Scientist: The target is a DUF4180 domain-containing protein from Anaerolineae, possibly just one domain of it.

Target sequence: MSFKVQEAYNNQYIECDATDFIIRNERDILDLVSASSEYGIPNILIYEANFSPEFFDLKTTLAGALFQKFANYHLRGAAVISLGNITSQRFKELILESNKGNLFRFFEDKTAAEKWLAQG

Starting nanobody, numbered sequentially: EVQLVESGGGVVQPGGSLRLSCVASRIIVSERIMAWYRQTPGNQRDWLATIFSKGKIDYADSVKGRFTVSRDNAKNTVYLQMNSLRPEDTALYYCRDQLSGYWGQGTLVTVSS

This is the structural model for those sequences.
């Protein structure tokens, strides 16, 4: 099962399965949009293991494609990742700027991600 | 929504120069991570350069030394200065806001004699 409905902090969100779902391209991103539509839930939690390595390379188009679809379909996303695993300084700069907005944020702690999703 | 409008494309001879502009609305370019890409028919968009919110600029090896990115925050505009143009630089040029993923419509550059 690629997606589960979870509840935390009086808020429902879609949790991506860390073993069954990989975001490699735009088609995989559309699976997230479809899950949101199916359950009527705009909040999505994504784990580091759900991302292909290309996501963390700003020269590809993959991270931008994810953000564009989330903005277009009025979704909010939280990623749970280890900053120590991110080798690109440029991607770390993107993380800092993305975390100032309300569209998509990156966290090291799942509880923090769940709390942020509940604020929207 | 984010709106990006590229302009400044045209036809130039090899060795010539062009300056492309990307005017943004509904974002402030100095707070974003802005990038330039180009695309030839039948191919994926190739990354050229990125300017980060703090002003650091990265270039693709293929254009380093020939292309320069700058921005004018008062005009909410990012520029791509292209010098020493070659026929292989012929492409549709796009700017992108990396934080929203939105693209402009593109501006065509043709380098031919």
């Amino acid at each position: 099962m690629s997606f589960k409905v979870q509840e935390a902090y009086n808020n429902q969100y879609i949790e991506c399965d860390a073993t069954d779902f990989i975001i490699r391209n735009e088609r995989d991103i559309l699976d997230l949009v479809s899950a949101s539509s199916e359950y009527g839930i705009p909040n999505i939690l994504i784990y580091e293991a759900n991302f292909s390595p290309e996501f963390f390379d700003l020269k590809t188009t993959l991270a931008g494609a994810l953000f564009q679809k989330f903005a277009n379909y009025h979704l909010r996303g939280a990623a749970v990742i280890s900053l120590g695993n991110i080798t690109s300084q440029r991607f770390k700069e993107l993380i800092l700027e993305s975390n100032k907005g309300n569209l998509f944020r990156f966290f090291e702690d799942k509880t923090a991600a769940e709390k942020w999703l509940a604020q929207g | 929504e984010v709106q990006l409008v590229e302009s400044g494309g045209g036809v130039v001879q090899p060795g010539g120069s062009l300056r492309l502009s990307c005017v943004a609305s509904r974002i402030i370019v100095s707070e974003r991570i802005m990038a330039w890409y180009r695309q030839t028919p039948g191919n994926q968009r190739d990354w050229l350069a990125t300017i980060f919110s703090k002003g650091k600029i990265d270039y693709a090896d293929s254009v380093k030394g020939r292309f320069t990115v700058s921005r004018d925050n008062a005009k909410n505009t990012v520029y791509l200065q292209m010098n020493s143009l070659r026929p292989e630089d012929t492409a549709l040029y796009y700017c992108r806001d990396q934080l929203s993923g939105y693209w402009g419509q593109g501006t065509l550059v043709t380098v031919s004699s």

Where does it sit?

Colleague: On a mostly helical site spanning the target's L58 to Q68 and R90 to S98, using all three CDRs and some framework. Every structure and outcome here is computed, not measured. Each variant is compared with the reference, the best design so far.

Scientist: Does the Y102K variant, in CDR3, hold the target more tightly?

Colleague: Seemingly not; its predicted grip loosens greatly. The tyrosine rests against the target's Q68 and hydrogen-bonds to N72. With lysine, no reliable pose emerges, so this design may depend on those contacts.

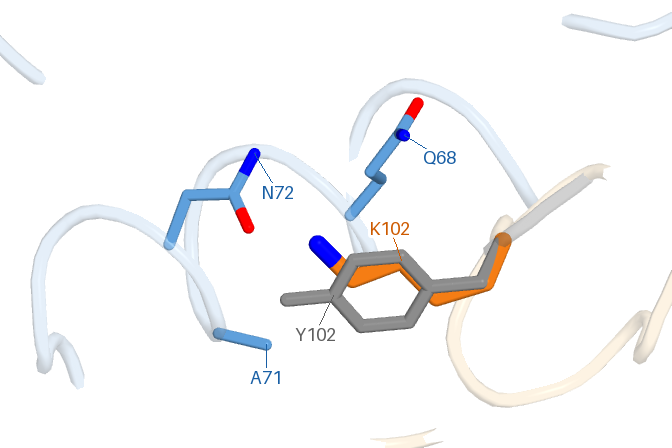
Y102K overlaid on the earlier pose near target Q68, A71 and N72, with the old side chain gray, the new orange and target residues blue. These views use one predicted model apiece and draw its polar contacts as dashes; a bond that most other predictions lack is treated as absent in the text.

Scientist: How does S53H, in CDR2, stack up against the reference?

Colleague: Far behind in predicted binding. Serine hydrogen-bonds to the target's E97. The histidine variant has no trustworthy placement, perhaps because the ring fits poorly there.

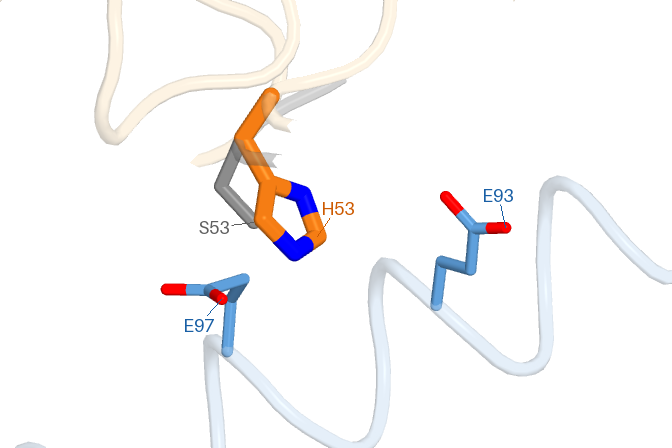
S53H near target E93 and E97.

Scientist: What does F52V, next door, do to binding?

Colleague: Nothing notable is predicted, so the reference stays. Phenylalanine touches the target's L58, R90 and E93, valine only R90. The binder's I33 picks up the other two, which may compensate.

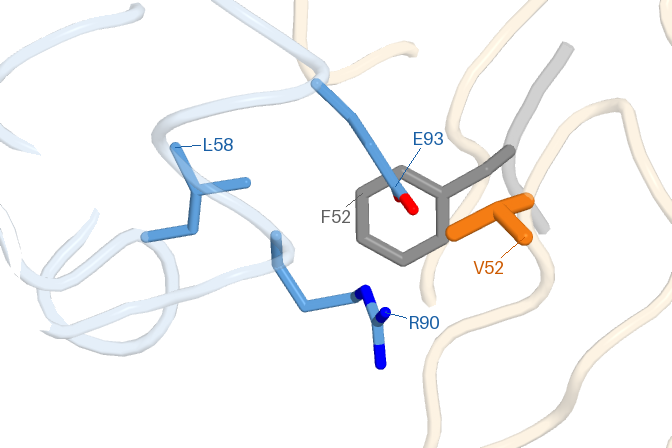
F52V near target L58, R90 and E93.

Scientist: Could D58M, also in CDR2, cost some grip?

Colleague: Yes, a great deal in the prediction. Aspartate forms a salt bridge with the target's R90. Neutral methionine cannot, which may be why the pose becomes uncertain.

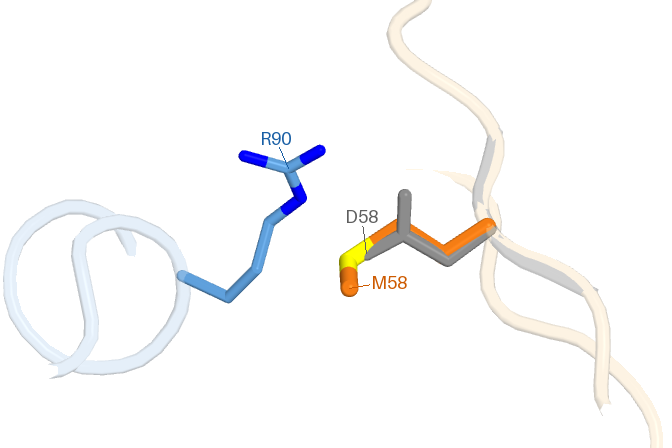
D58M overlaid on the earlier pose near target R90.

Scientist: Is binding stronger or weaker with L99W, in CDR3?

Colleague: Much weaker, as modelled. Leucine nestles against the target's E97 and S98. Tryptophan yields no dependable pose, possibly because it is too bulky.

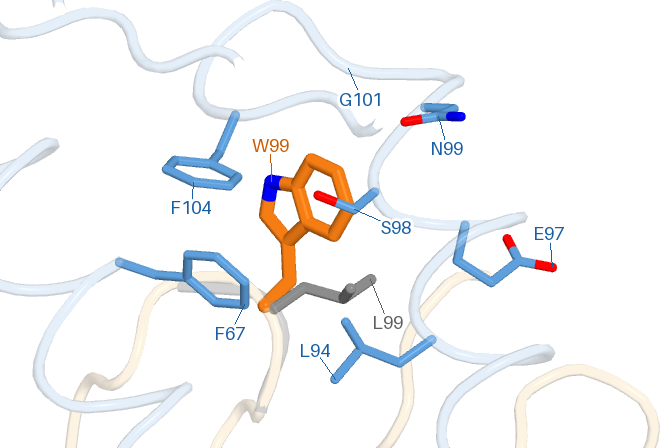
L99W overlaid on the earlier pose near target F67, L94, E97 and S98.

Scientist: What would you anticipate from S53A?

Colleague: A steep predicted decline, with no convincing pose. Alanine is small but lacks the hydroxyl that bonds to the target's E97, so bulk alone cannot explain this position's sensitivity.

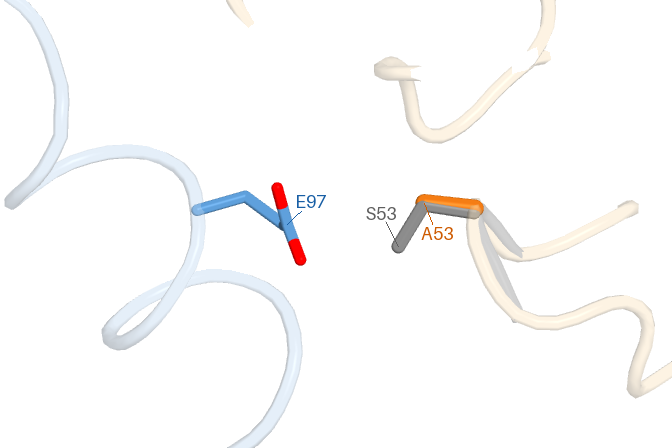
S53A overlaid on the earlier pose near target E97.

Scientist: Does the Y102P variant hold on more tightly?

Colleague: Seemingly not; the computed grip is far looser and the placement unreliable. Proline cannot reproduce tyrosine's contacts with the target's Q68 and N72, and it constrains the backbone.

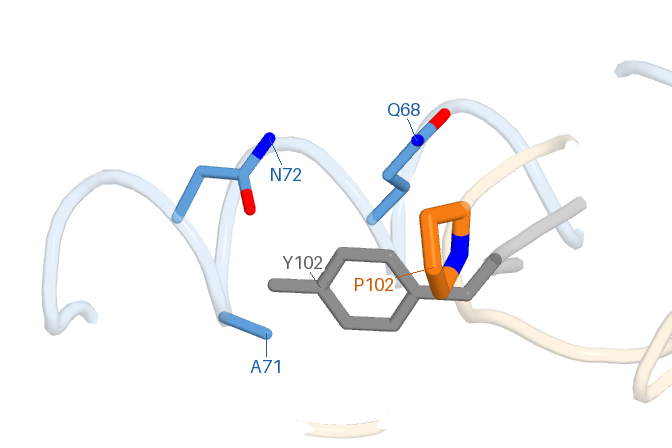
Y102P overlaid on the earlier pose near target Q68, A71 and N72.

Scientist: How does R96D, in CDR3, compare?

Colleague: It is predicted to fall far behind. Arginine hydrogen-bonds to the backbone of the target's T61 and lies against G64. Aspartate gives no clear pose; a short, negative side chain may suit this patch poorly.

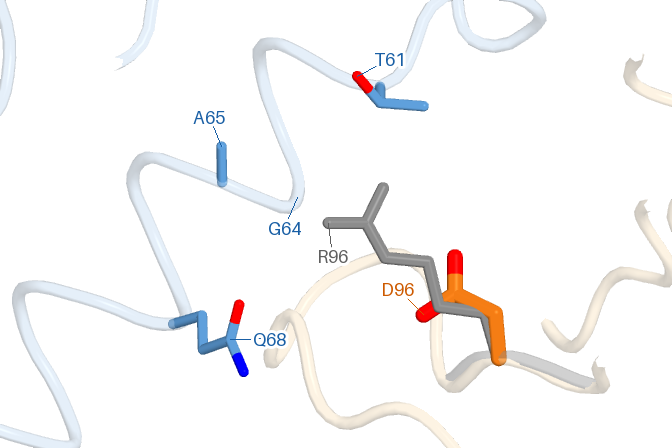
R96D overlaid on the earlier pose near target T61, G64, A65 and Q68.

Scientist: What does R96H do?

Colleague: It greatly strengthens predicted binding and becomes the reference. Histidine gives up arginine's hydrogen bond and simply leans on the target's T61. The binder's framework Y37 gains packing and a backbone hydrogen bond with target K59, while binder I33 reaches target E93. A compact, largely neutral ring may let the surfaces settle together.

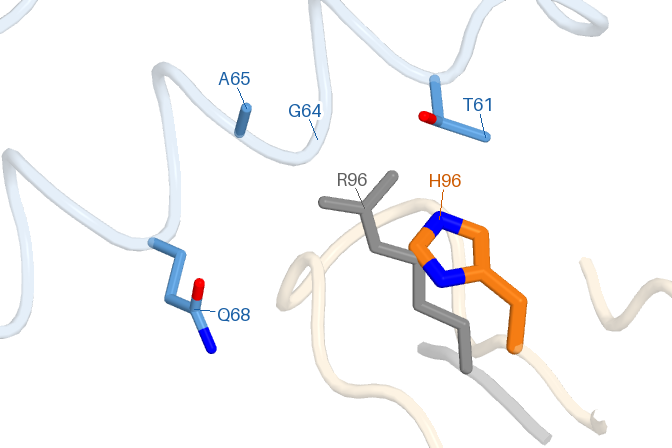
R96H near target T61, G64, A65 and Q68.

Scientist: On this reference, could Y102K cost some grip?

Colleague: No, the predicted grip tightens, and the swap is carried forward. Tyrosine now only grazes the target's Q68 and N72, so there may be little to lose. Lysine just brushes Q68, and the binder's Q98 loses its hydrogen bond to target L58, so the contacts don't explain the gain. Changing position 96 has reversed this swap's outcome.

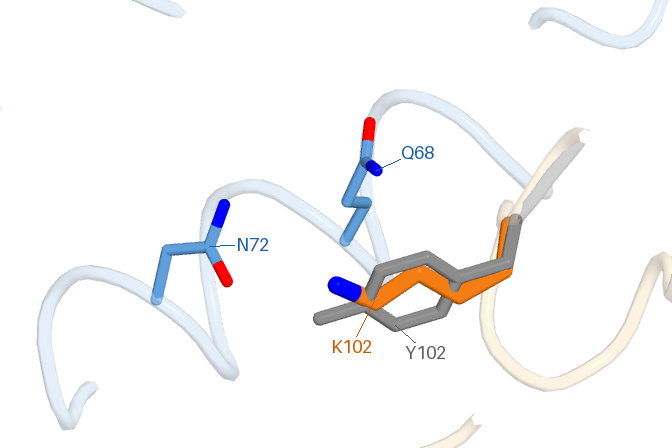
Y102K near target Q68 and N72.

Scientist: Stronger or weaker with S53D?

Colleague: Much weaker, by prediction. Serine scarcely meets the target's E97 in this reference, but aspartate puts a negative charge beside both E93 and E97, which probably repel it.

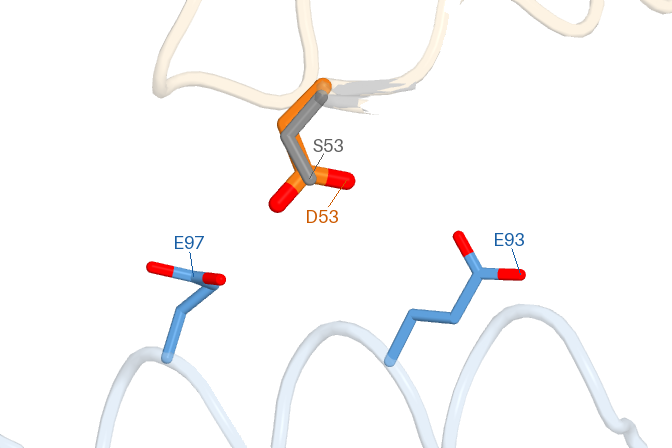
S53D near target E93 and E97.

Scientist: What would you expect from L99I?

Colleague: A predicted decline. Leucine now touches the target's F67, E97 and S98; isoleucine trades F67 for L94. As with tryptophan, shape seems to matter beyond hydrophobicity.

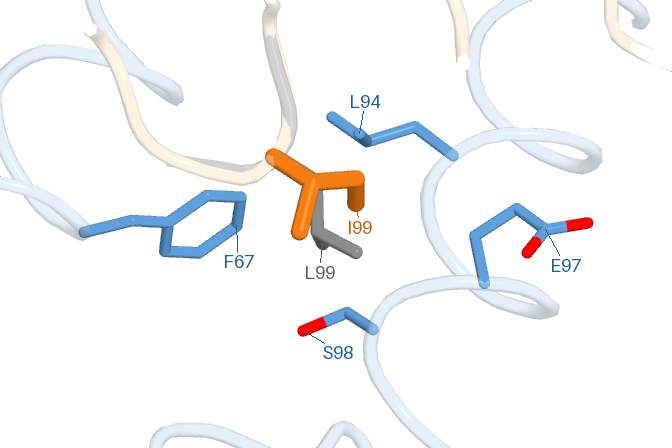
L99I near target F67, L94, E97 and S98.

Scientist: Does K56D, in CDR2, give a tighter hold?

Colleague: Seemingly yes; modelled binding improves, making this the reference. Lysine sits against the target's equally positive R90, whereas aspartate forms a salt bridge, plausibly turning repulsion into attraction. The binder's Q98 also gains hydrogen bonds to the backbone of target L58 and G64.

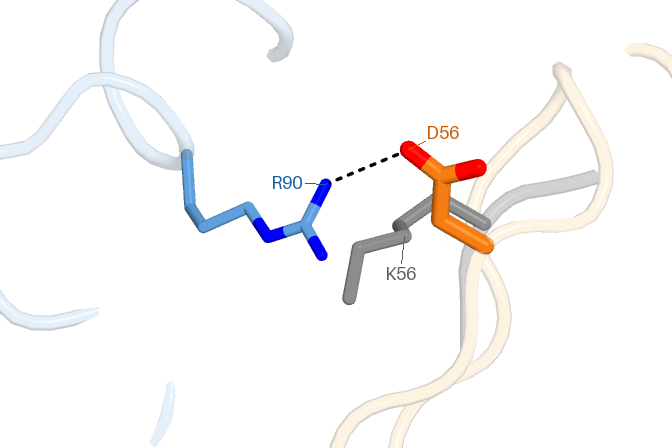
K56D near target R90.

Scientist: Where does D58F stand against that?

Colleague: Far behind in computed binding. Phenylalanine lies against the target's R90 but cannot replace the salt bridge, and the binder's D56 loses its bridge too. New hydrogen bonds from binder S53 to target E93 evidently don't compensate.

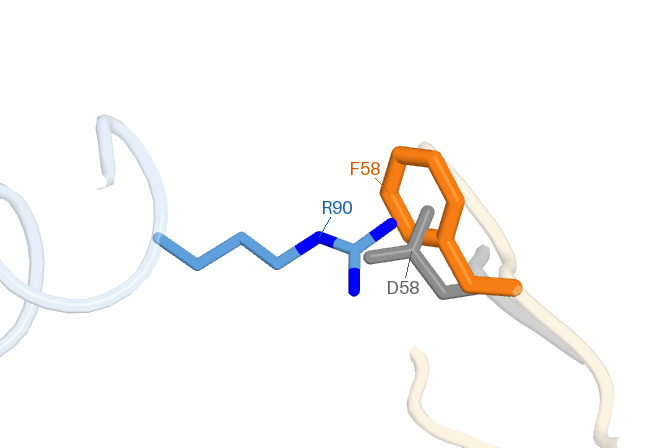
D58F near target R90.

Scientist: What does D58L do?

Colleague: It sharply weakens predicted binding. Leucine hardly reaches the target's R90, although the binder's D56 keeps its bridge. Like methionine and phenylalanine, it suggests that position 58 needs its negative charge.

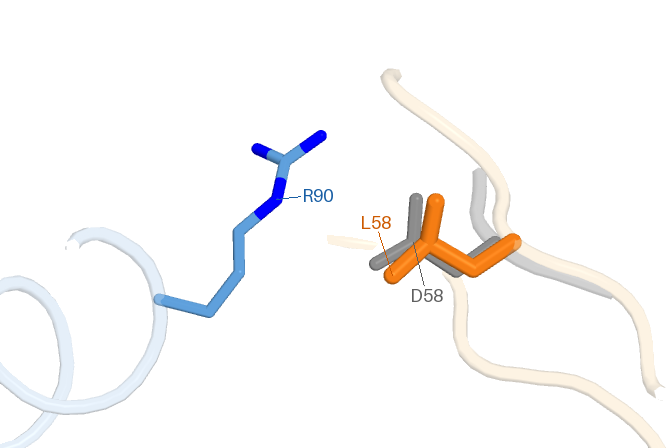
D58L near target R90.

Scientist: Could I33H, in CDR1, loosen the grip?

Colleague: Yes, it loosens in the prediction. Isoleucine fits against the target's L58, E93, L94 and E97. Histidine hydrogen-bonds to E93 and the R90 backbone but leaves both leucines. The binder's K54 gains a salt bridge to target E93, while its D58 loses the one to R90. Nonpolar packing seems more valuable here.

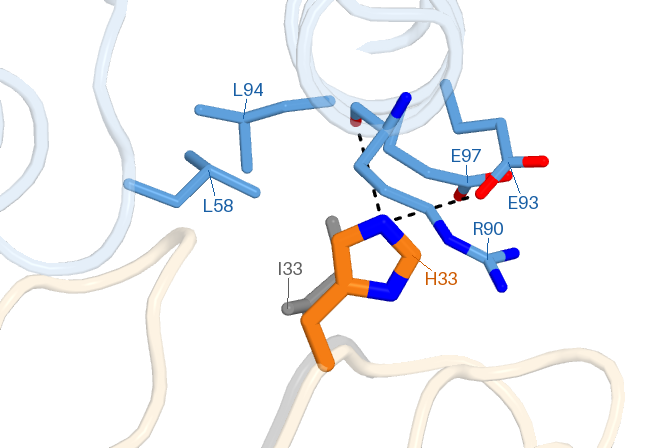
I33H near target L58, R90, E93, L94 and E97.

Scientist: Stronger or weaker with E31H, also in CDR1?

Colleague: Neither; predicted binding is about equal, and the reference stays. Both side chains only skim the target's E97, so this position probably contributes little.

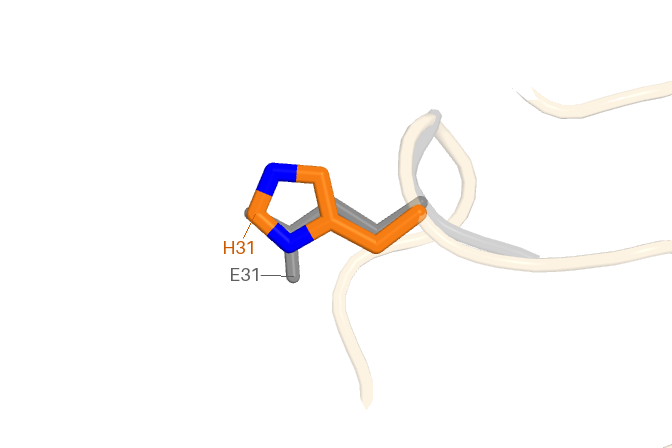
E31H, with no target residue close enough to draw.

Scientist: What would you anticipate from K102Y?

Colleague: Essentially no predicted change, so lysine stays. Tyrosine recovers the packing on the target's Q68 and the hydrogen bond to N72 that lysine lacks. But binder I33 loses target L58, and binder Q98 loses target G64 and L94, perhaps cancelling the benefit. Lysine's advantage apparently depends on context.

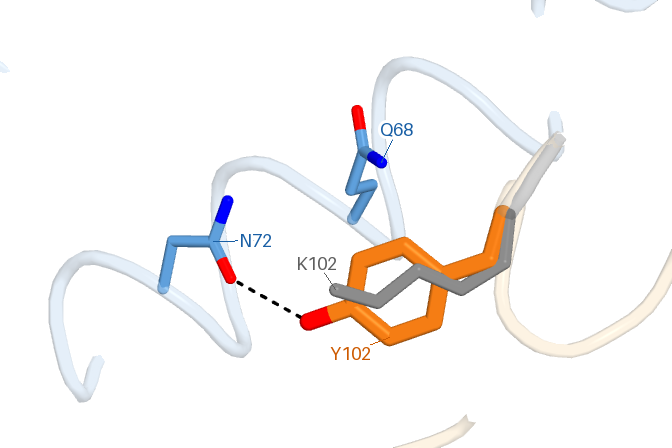
K102Y near target Q68 and N72.

Scientist: Does the D56R variant hold on more tightly?

Colleague: Seemingly not; the predicted grip loosens. Arginine touches the target's R90 but replaces the salt bridge with facing positive charges, probably repeating lysine's drawback.

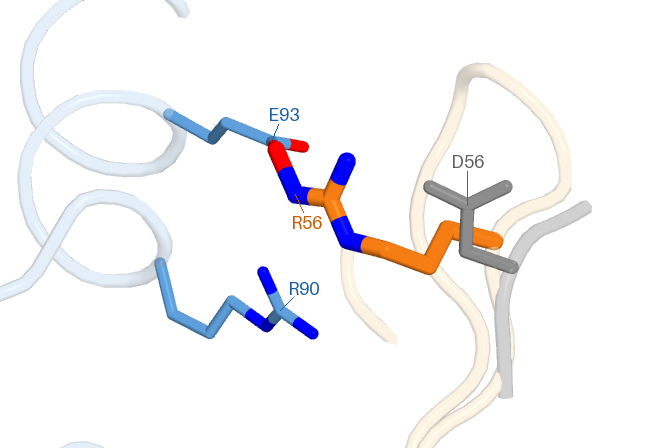
D56R near target R90 and E93.

Scientist: Which design comes out best overall?

Colleague: The one carrying R96H, Y102K and K56D. Its predicted binding is far better than the start's, with a confidently modelled interface.

Final sequence: EVQLVESGGGVVQPGGSLRLSCVASRIIVSERIMAWYRQTPGNQRDWLATIFSKGDIDYADSVKGRFTVSRDNAKNTVYLQMNSLRPEDTALYYCHDQLSGKWGQGTLVTVSS

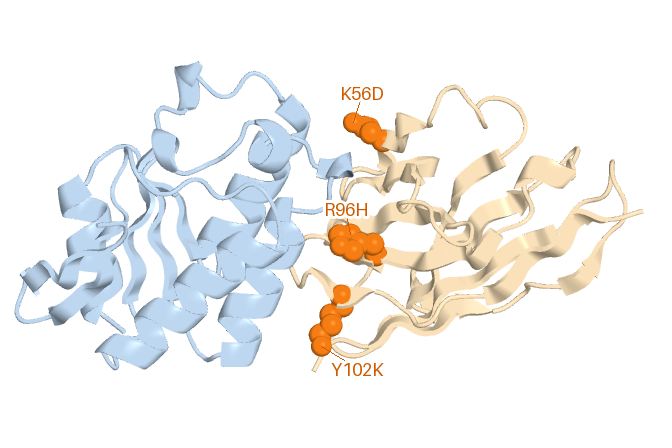
The final complex, with the target pale blue, the binder pale orange and changed side chains as orange spheres.

Scientist: So what does this target want from a binder?

Colleague: The predictions favor aspartates at binder positions 56 and 58, both pairing with the target's R90. They favor isoleucine at 33 and leucine at 99 against the patch around target L58, F67 and L94, histidine at 96 against target T61, and serine at 53. Binder Q98 and Y37 supply hydrogen bonds to the target's backbone, with framework W47 and W103 resting on target K59 and T61, though none of these four is varied. Binder positions 31 and 52 tolerate the swaps tried, and 102 takes lysine or tyrosine in the final design.

They disfavor positive charge at 56, hydrophobic replacements at 58, aspartate at 96, histidine at 33 and a bulkier or differently branched residue at 99. At 53, they disfavor every replacement tried, including an acid facing the target's E93 and E97.